Mutating a minibinder against a Burkholderiales outer membrane protein

The target is an outer membrane protein beta-barrel domain-containing protein from Burkholderiales, and the sequence used may be one domain of it.

Target sequence: MNVRKISAVLIFLFSSACAHAEGKEFAPLDYATLGVWANTPLGVSARVGLAIPTGNDSAVTVGNEFGLYGSKQFVGYRVAAKGHGVFWGGVDLARWKTRSNPWLADGHTEYYGVEAQVIIFRAGLMFPKGDGHHPRLSLGAGFGF

The site combines largely nonpolar strands with neighboring helices and loops, and includes several basic residues. A 63-residue minibinder lies against it, using two helices.

Starting binder sequence: NDPGSPSALMRRAKRAGLRLVIRVLEMTARDIEDAGEDDGDDRETVRSIKAYIRVFREILRTQ

In silico complex, binder last:
Amino acid sequence: MNVRKISAVLIFLFSSACAHAEGKEFAPLDYATLGVWANTPLGVSARVGLAIPTGNDSAVTVGNEFGLYGSKQFVGYRVAAKGHGVFWGGVDLARWKTRSNPWLADGHTEYYGVEAQVIIFRAGLMFPKGDGHHPRLSLGAGFGF
Amino acid sequence: NDPGSPSALMRRAKRAGLRLVIRVLEMTARDIEDAGEDDGDDRETVRSIKAYIRVFREILRTQ
Repeated sequence: MNVRKISAVLIFLFSSACAHAEGKEFAPLDYATLGVWANTPLGVSARVGLAIPTGNDSAVTVGNEFGLYGSKQFVGYRVAAKGHGVFWGGVDLARWKTRSNPWLADGHTEYYGVEAQVIIFRAGLMFPKGDGHHPRLSLGAGFGF
Repeated sequence: NDPGSPSALMRRAKRAGLRLVIRVLEMTARDIEDAGEDDGDDRETVRSIKAYIRVFREILRTQ
């Protein structure tokens, strides 16, 4: 599933939740994962997506991250979501696609891998699709829900 | 309804975070458009970003 299809599904779900919550104190943000990060390879990026509760302090997350120098798709898991999204950490399976001038990665290159977050820090392993490229680290700091 | 509860504080924090997310999305869409690359993938990315911005602004308005 590409960025367009994932984005369309999430946009449709959020739009439906907004319409359904009309006139009630229902907060669609309780089911959102959001964040702002400074990281390789994307630069400054915004994480947006759906957080599906799976336990008292856990959620499955799915969505997109859009950065100055590339985009990411993710499916992940967050733990210690104490009080609606103050997260200690979590893990993601991710697909990065870089544009021009990415930080510490090859431009116009697809990477697949994993990423972990602890409080304000994140780190990931990125494995390139295709020959002629090398695995890269994704490192960053930020905050999110 | 408990305005001093952790839930209420978190909701306010999420709204502030959402405003910041929207700002970063706007910057990102503008940067892609300004780069002048006429890649179909980039156009779809910008379209997706703008759609997210619309939805999130609506959430802020109604919440």

All structures and binding changes here come from a computational model of the interface, and none is measured. Each variant mutates the incumbent, the best binder so far, and is compared with it.

1. Q: What is L25A+Q63E likely to do to binding? A: Likely diminish it greatly. On binder helix 1, Leu25 rests against target Ala46 and Phe66, whereas alanine only grazes Ala46. At the binder's tail, Glu63 keeps target Pro28 and adds Ala27 and a hydrogen bond to the Leu29 backbone. Lost nonpolar packing may outweigh these gains, though neither mutation is tested alone. Both are dropped.

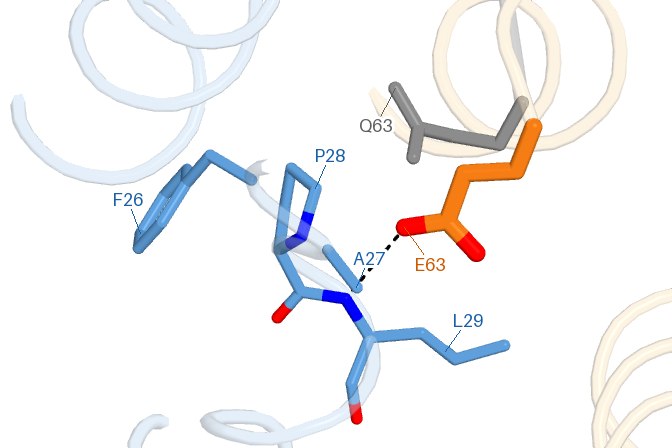
Q63E with target Phe26, Ala27, Pro28 and Leu29, showing the old side chain in gray, the new in orange and target residues in blue. Each close-up shows one of several predicted models, with close polar atoms joined by dashes; the text follows the consensus of the predictions, so the two can differ.

2. Q: If we make R11H, do we lose affinity? A: No, predicted affinity is about the same. Neither arginine nor histidine at this helix 1 position makes a lasting target contact. The incumbent stays.

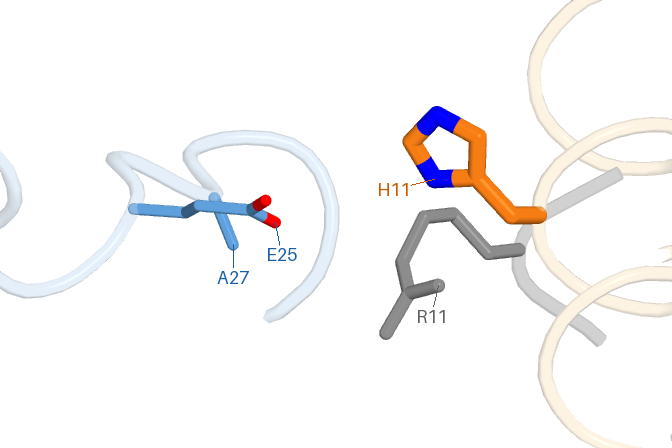
R11H with target Glu25 and Ala27.

3. Q: Would I49K disrupt binding to the target? A: Yes, modelled binding is severely disrupted. Ile49 on binder helix 2 lies against target Phe66. Lysine still reaches the ring but brings a positive charge near target Arg99, probably a poor fit for both neighbors. Other contacts rearrange, and binder Asp41 loses its salt bridge to target Lys97. Isoleucine stays.

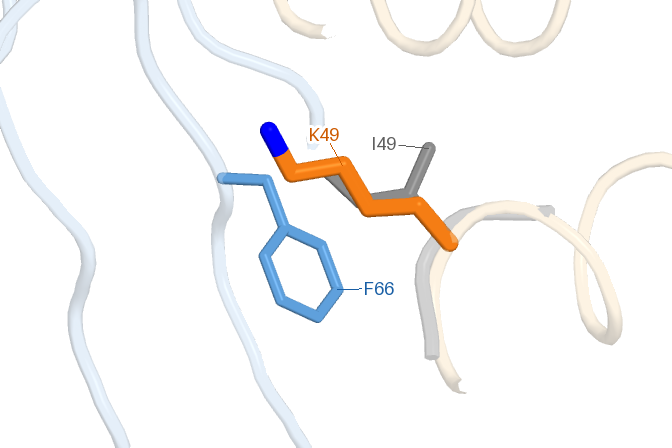
I49K with target Phe66.

4. Q: Is I32L expected to be affinity-enhancing or affinity-reducing? A: Expected to be neither. Both isomers reach from helix 1 to target Arg99, suggesting that this contact tolerates either shape. The incumbent is unchanged.

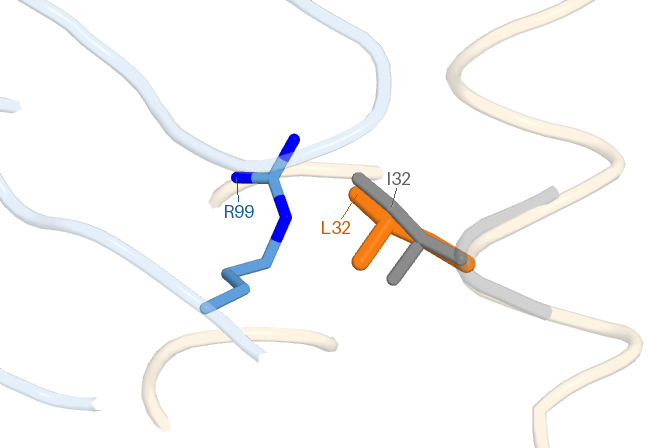
I32L with target Arg99.

5. Q: Is D31A harmful or helpful? A: Helpful, by prediction. Aspartate and alanine both just brush target Leu68, so contacts do not explain the gain. Alanine may stabilize binder helix 1, or spare a nonpolar neighbor a nearby charge. D31A is carried forward.

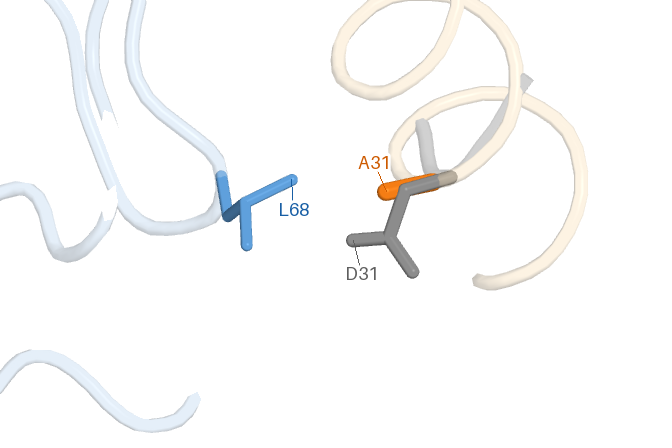
D31A with target Leu68.

6. Q: What is I32E+E58W likely to do to binding? A: Likely diminish it. Binder Glu32 keeps contact with target Arg99 and adds a salt bridge, while Trp58 on binder helix 2 trades target Cys18 for Phe14 and Ala17. The binder shifts, and its Ala51 and Tyr52 lose target Ile11. That displacement may cost more than the new contacts supply. Neither mutation is kept.

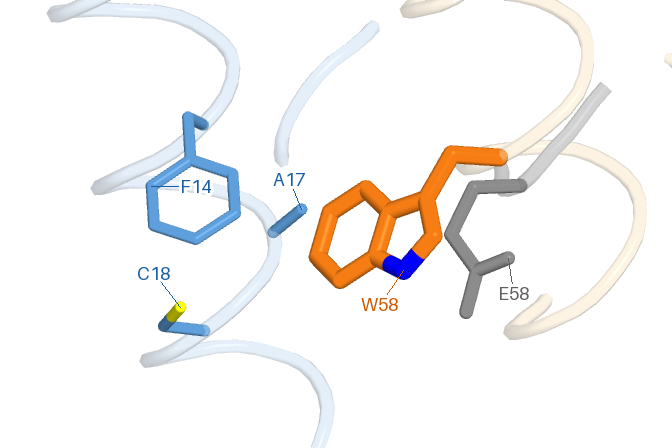
E58W with target Phe14, Ala17 and Cys18.

7. Q: If we make M27F, do we lose affinity? A: No, affinity is predicted to hold. Methionine and phenylalanine on helix 1 both meet target Leu68, and the ring offers no evident advantage. Methionine stays.

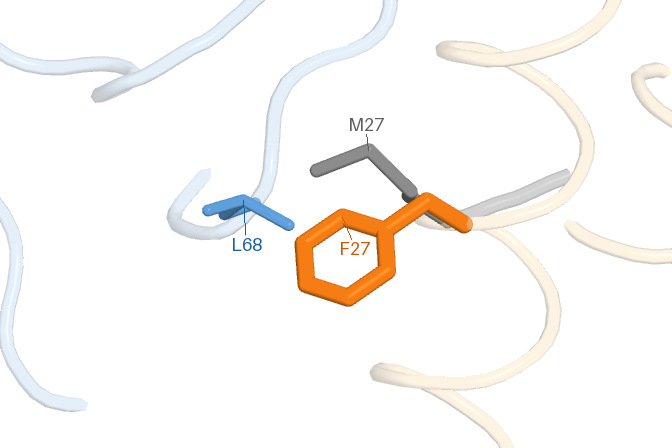
M27F with target Leu68.

8. Q: Would T28V disrupt binding to the target? A: No, it enhances modelled binding. Thr28 on binder helix 1 contacts target Phe66 and Gly67, and valine adds Leu68. Replacing a hydroxyl with a methyl preserves the branched shape and probably suits this nonpolar patch better. T28V joins D31A in the incumbent.

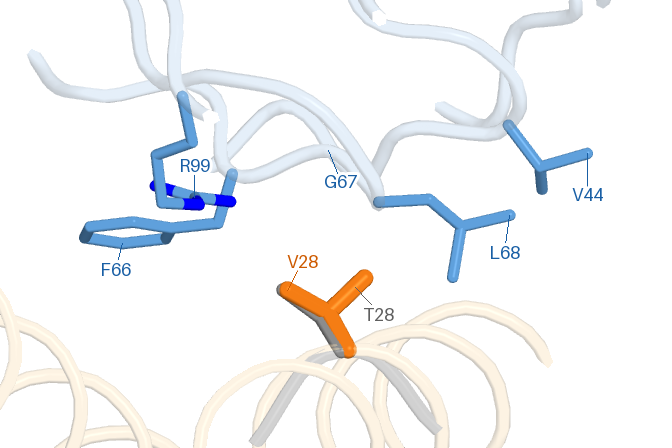
T28V with target Val44, Phe66, Gly67, Leu68 and Arg99.

9. Q: Is E37L expected to be affinity-enhancing or affinity-reducing? A: Expected to be neither. Glu37 in the binder's loop hydrogen-bonds to target Ser100, while leucine finds no stable partner. The bond seems to contribute little, perhaps because water competes for it. The incumbent stays.

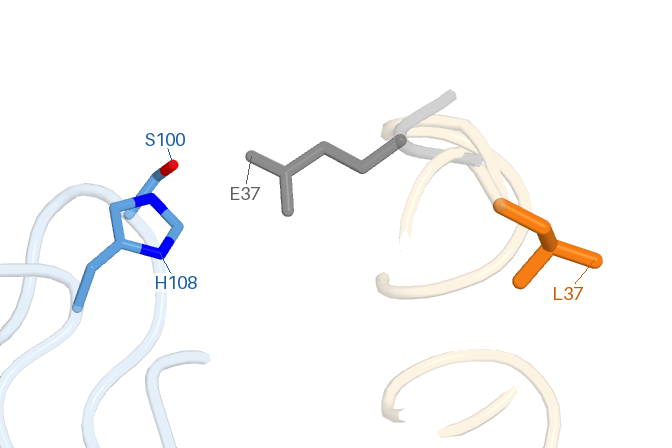
E37L with target Ser100 and His108.

10. Q: Is L18I+V28L harmful or helpful? A: Harmful, the model suggests. Both helix 1 positions keep their target partners: Leu29 and Leu34 for position 18, and Phe66, Gly67 and Leu68 for position 28. Nearby, however, binder Val24 loses target Val44 and Ser45, and binder Leu25 loses target Phe66. Altered branching at either position may unsettle these neighbors. The pair is dropped.

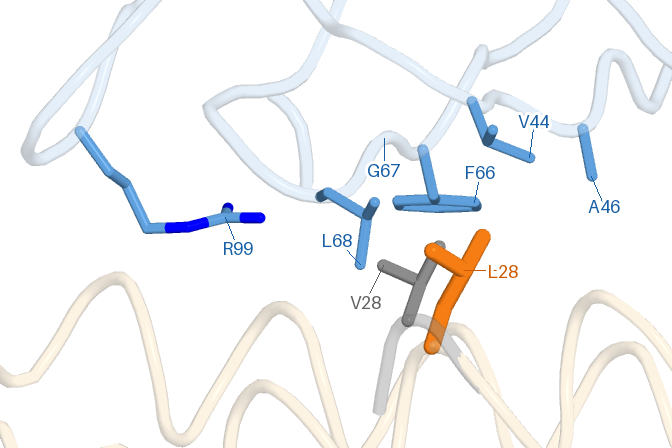
V28L with target residues including Phe66, Gly67 and Leu68.

11. Q: What is E58Q likely to do to binding? A: Likely nothing. The incumbent's Glu58 has no persistent contact, and glutamine settles against target Cys18, apparently too small an addition to matter. Glutamate stays.

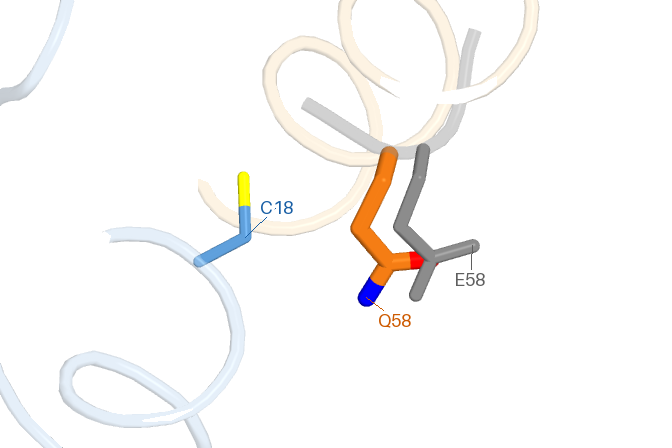
E58Q with target Cys18.

12. Q: If we make R47K+Y52R, do we lose affinity? A: Yes, predicted affinity falls. On binder helix 2, Lys47 avoids the close approach of like charges that arginine makes with target Arg4. Binder Arg52 retains tyrosine's contacts with target Val48 and Phe66 and its hydrogen bond to Asn64, but loses Ser7, Leu10 and Ile11. Losing the ring's packing against this target helix is a plausible cause, though it is not isolated. Both mutations are dropped.

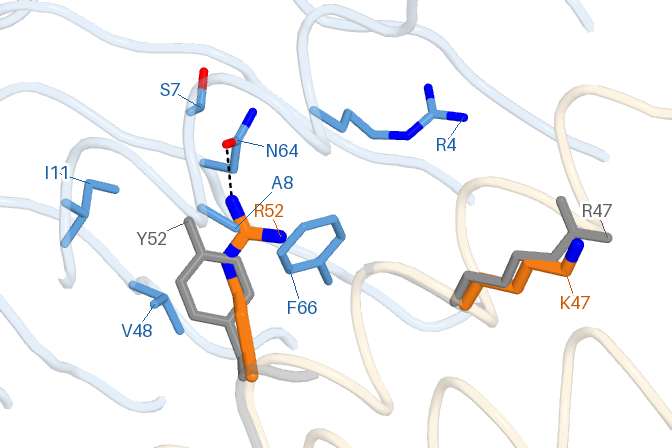
R47K+Y52R with target residues including Arg4, Ile11, Val48, Asn64 and Phe66.

13. Q: Would S48G+F56R disrupt binding to the target? A: Yes, predicted binding is severely disrupted. On the incumbent's helix 2, Ser48 only skims the target, while Phe56 sits against target Leu34 and Val48. The variant cannot be placed reliably, so its contacts are unknown. Arginine may force a charge onto a nonpolar surface, and glycine may loosen the helix. The incumbent stays.

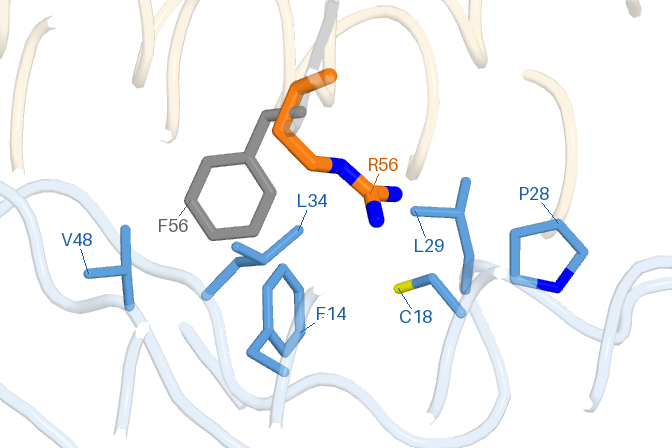
F56R with target Phe14, Cys18, Pro28, Leu29, Leu34 and Val48.

14. Q: Is D41E+R47E expected to be affinity-enhancing or affinity-reducing? A: Expected to be neither. On binder helix 2, Glu41 preserves the salt bridge to target Lys97. Binder Glu47 removes a positive charge near target Arg4 but forms no lasting pair with it. Neither mutation is adopted.

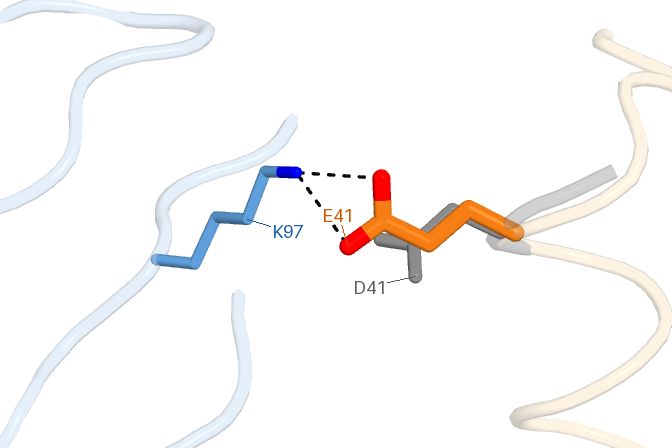
D41E with target Lys97.

15. Q: Is V28I+S48A harmful or helpful? A: Neither, by prediction. Binder Ile28 adds target Ser45 to valine's contacts, but binder Val24 loses target Val44 and Ser45, so the changes may cancel. Binder Ala48, like serine, makes only glancing contacts. The incumbent stays.

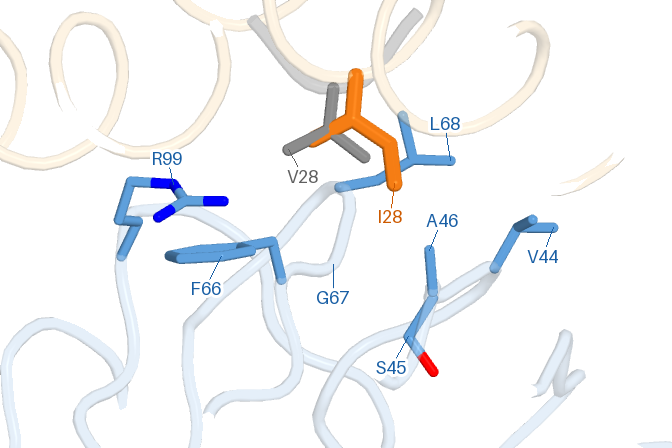
V28I with target residues including Ser45, Phe66, Gly67 and Leu68.

16. Q: What is D2P+G17F likely to do to binding? A: Likely enhance it. Gly17 on binder helix 1 scarcely reaches target Phe145, whereas phenylalanine spreads across target Leu34, Gly35, Val36, Phe143, Gly144 and Phe145. The two target glycines probably leave room for a side chain to lie against the strands. Binder loop position 2 has no stable contact before or after, so the ring is the likelier contributor, though proline cannot be excluded. Both mutations enter the incumbent.

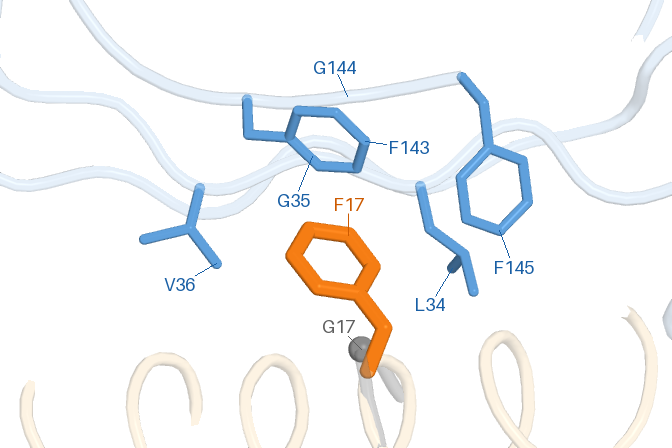
G17F with target Leu34, Gly35, Val36, Phe143, Gly144 and Phe145.

17. Q: If we make V28I alone, do we lose affinity? A: No, computed affinity is about the same. In this incumbent, Val28 contacts target Phe66 and Gly67. Isoleucine adds target Ser45 and Leu68, but binder Val24 and Met27 respectively lose those partners, so packing seems merely redistributed. Valine stays.

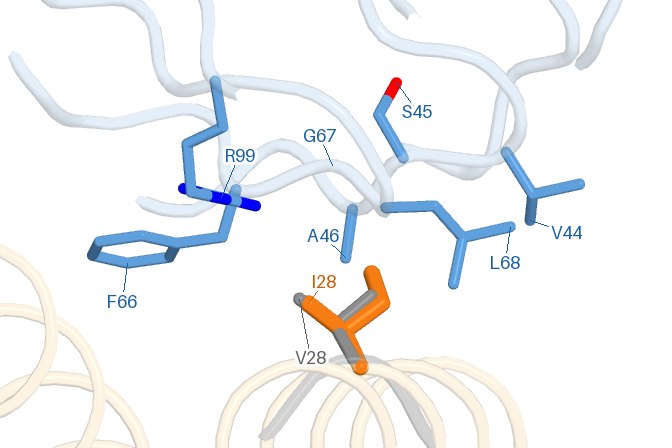
V28I with target Val44, Ser45, Ala46, Phe66, Gly67, Leu68 and Arg99.

18. Q: Would F17I disrupt binding to the target? A: No, modelled binding looks undisturbed. Binder Ile17 keeps target Leu34, Phe143, Gly144 and Phe145 but gives up Gly35 and Val36. Binder Leu20 and Val21 pick up target Phe143 and Gly35, perhaps compensating. An aromatic ring appears unnecessary here, but with no gain, phenylalanine stays.

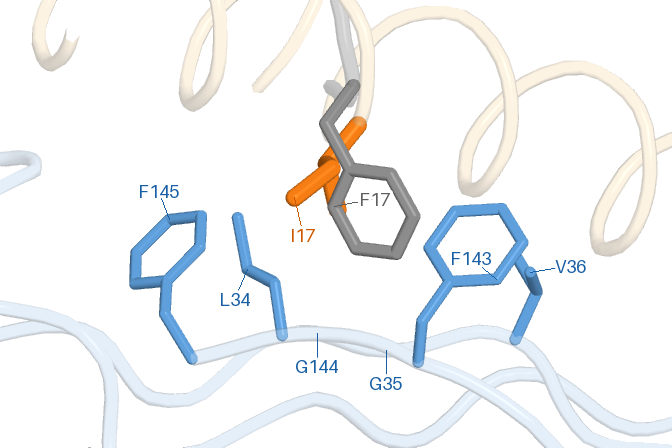
F17I with target Leu34, Gly35, Val36, Phe143, Gly144 and Phe145.

The best design overall carries D2P+G17F+T28V+D31A. It is predicted to bind far better than the starting design, and its interface is modelled with confidence.

Final binder sequence: NPPGSPSALMRRAKRAFLRLVIRVLEMVARAIEDAGEDDGDDRETVRSIKAYIRVFREILRTQ

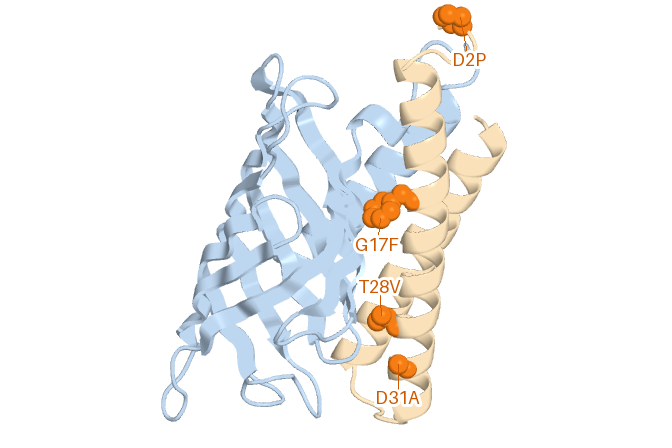
The final complex, with the target in pale blue, the binder in pale orange and side chains that differ from the start as orange spheres.

The predictions favor a binder that covers the target's strands with well-fitted nonpolar side chains. On binder helix 1, that means phenylalanine or isoleucine at 17, against target Leu34 and Phe143 to Phe145, and valine or isoleucine at 28, against target Phe66 and Gly67. Alanine is preferred to aspartate at binder position 31. On helix 2, isoleucine at 49 suits the surroundings of target Phe66 far better than lysine.

Paired mutations suggest, less directly, keeping binder Leu25 against target Ala46 and Phe66, binder Tyr52 between target Ile11 and the strands, and binder Phe56 against target Leu34 and Val48. Either acid at binder position 41 pairs with target Lys97, while changes at binder positions 11 and 37 make little difference. The predictions argue against putting positive charge into the nonpolar face, trimming its packed side chains, or gaining a contact at the cost of displacing others.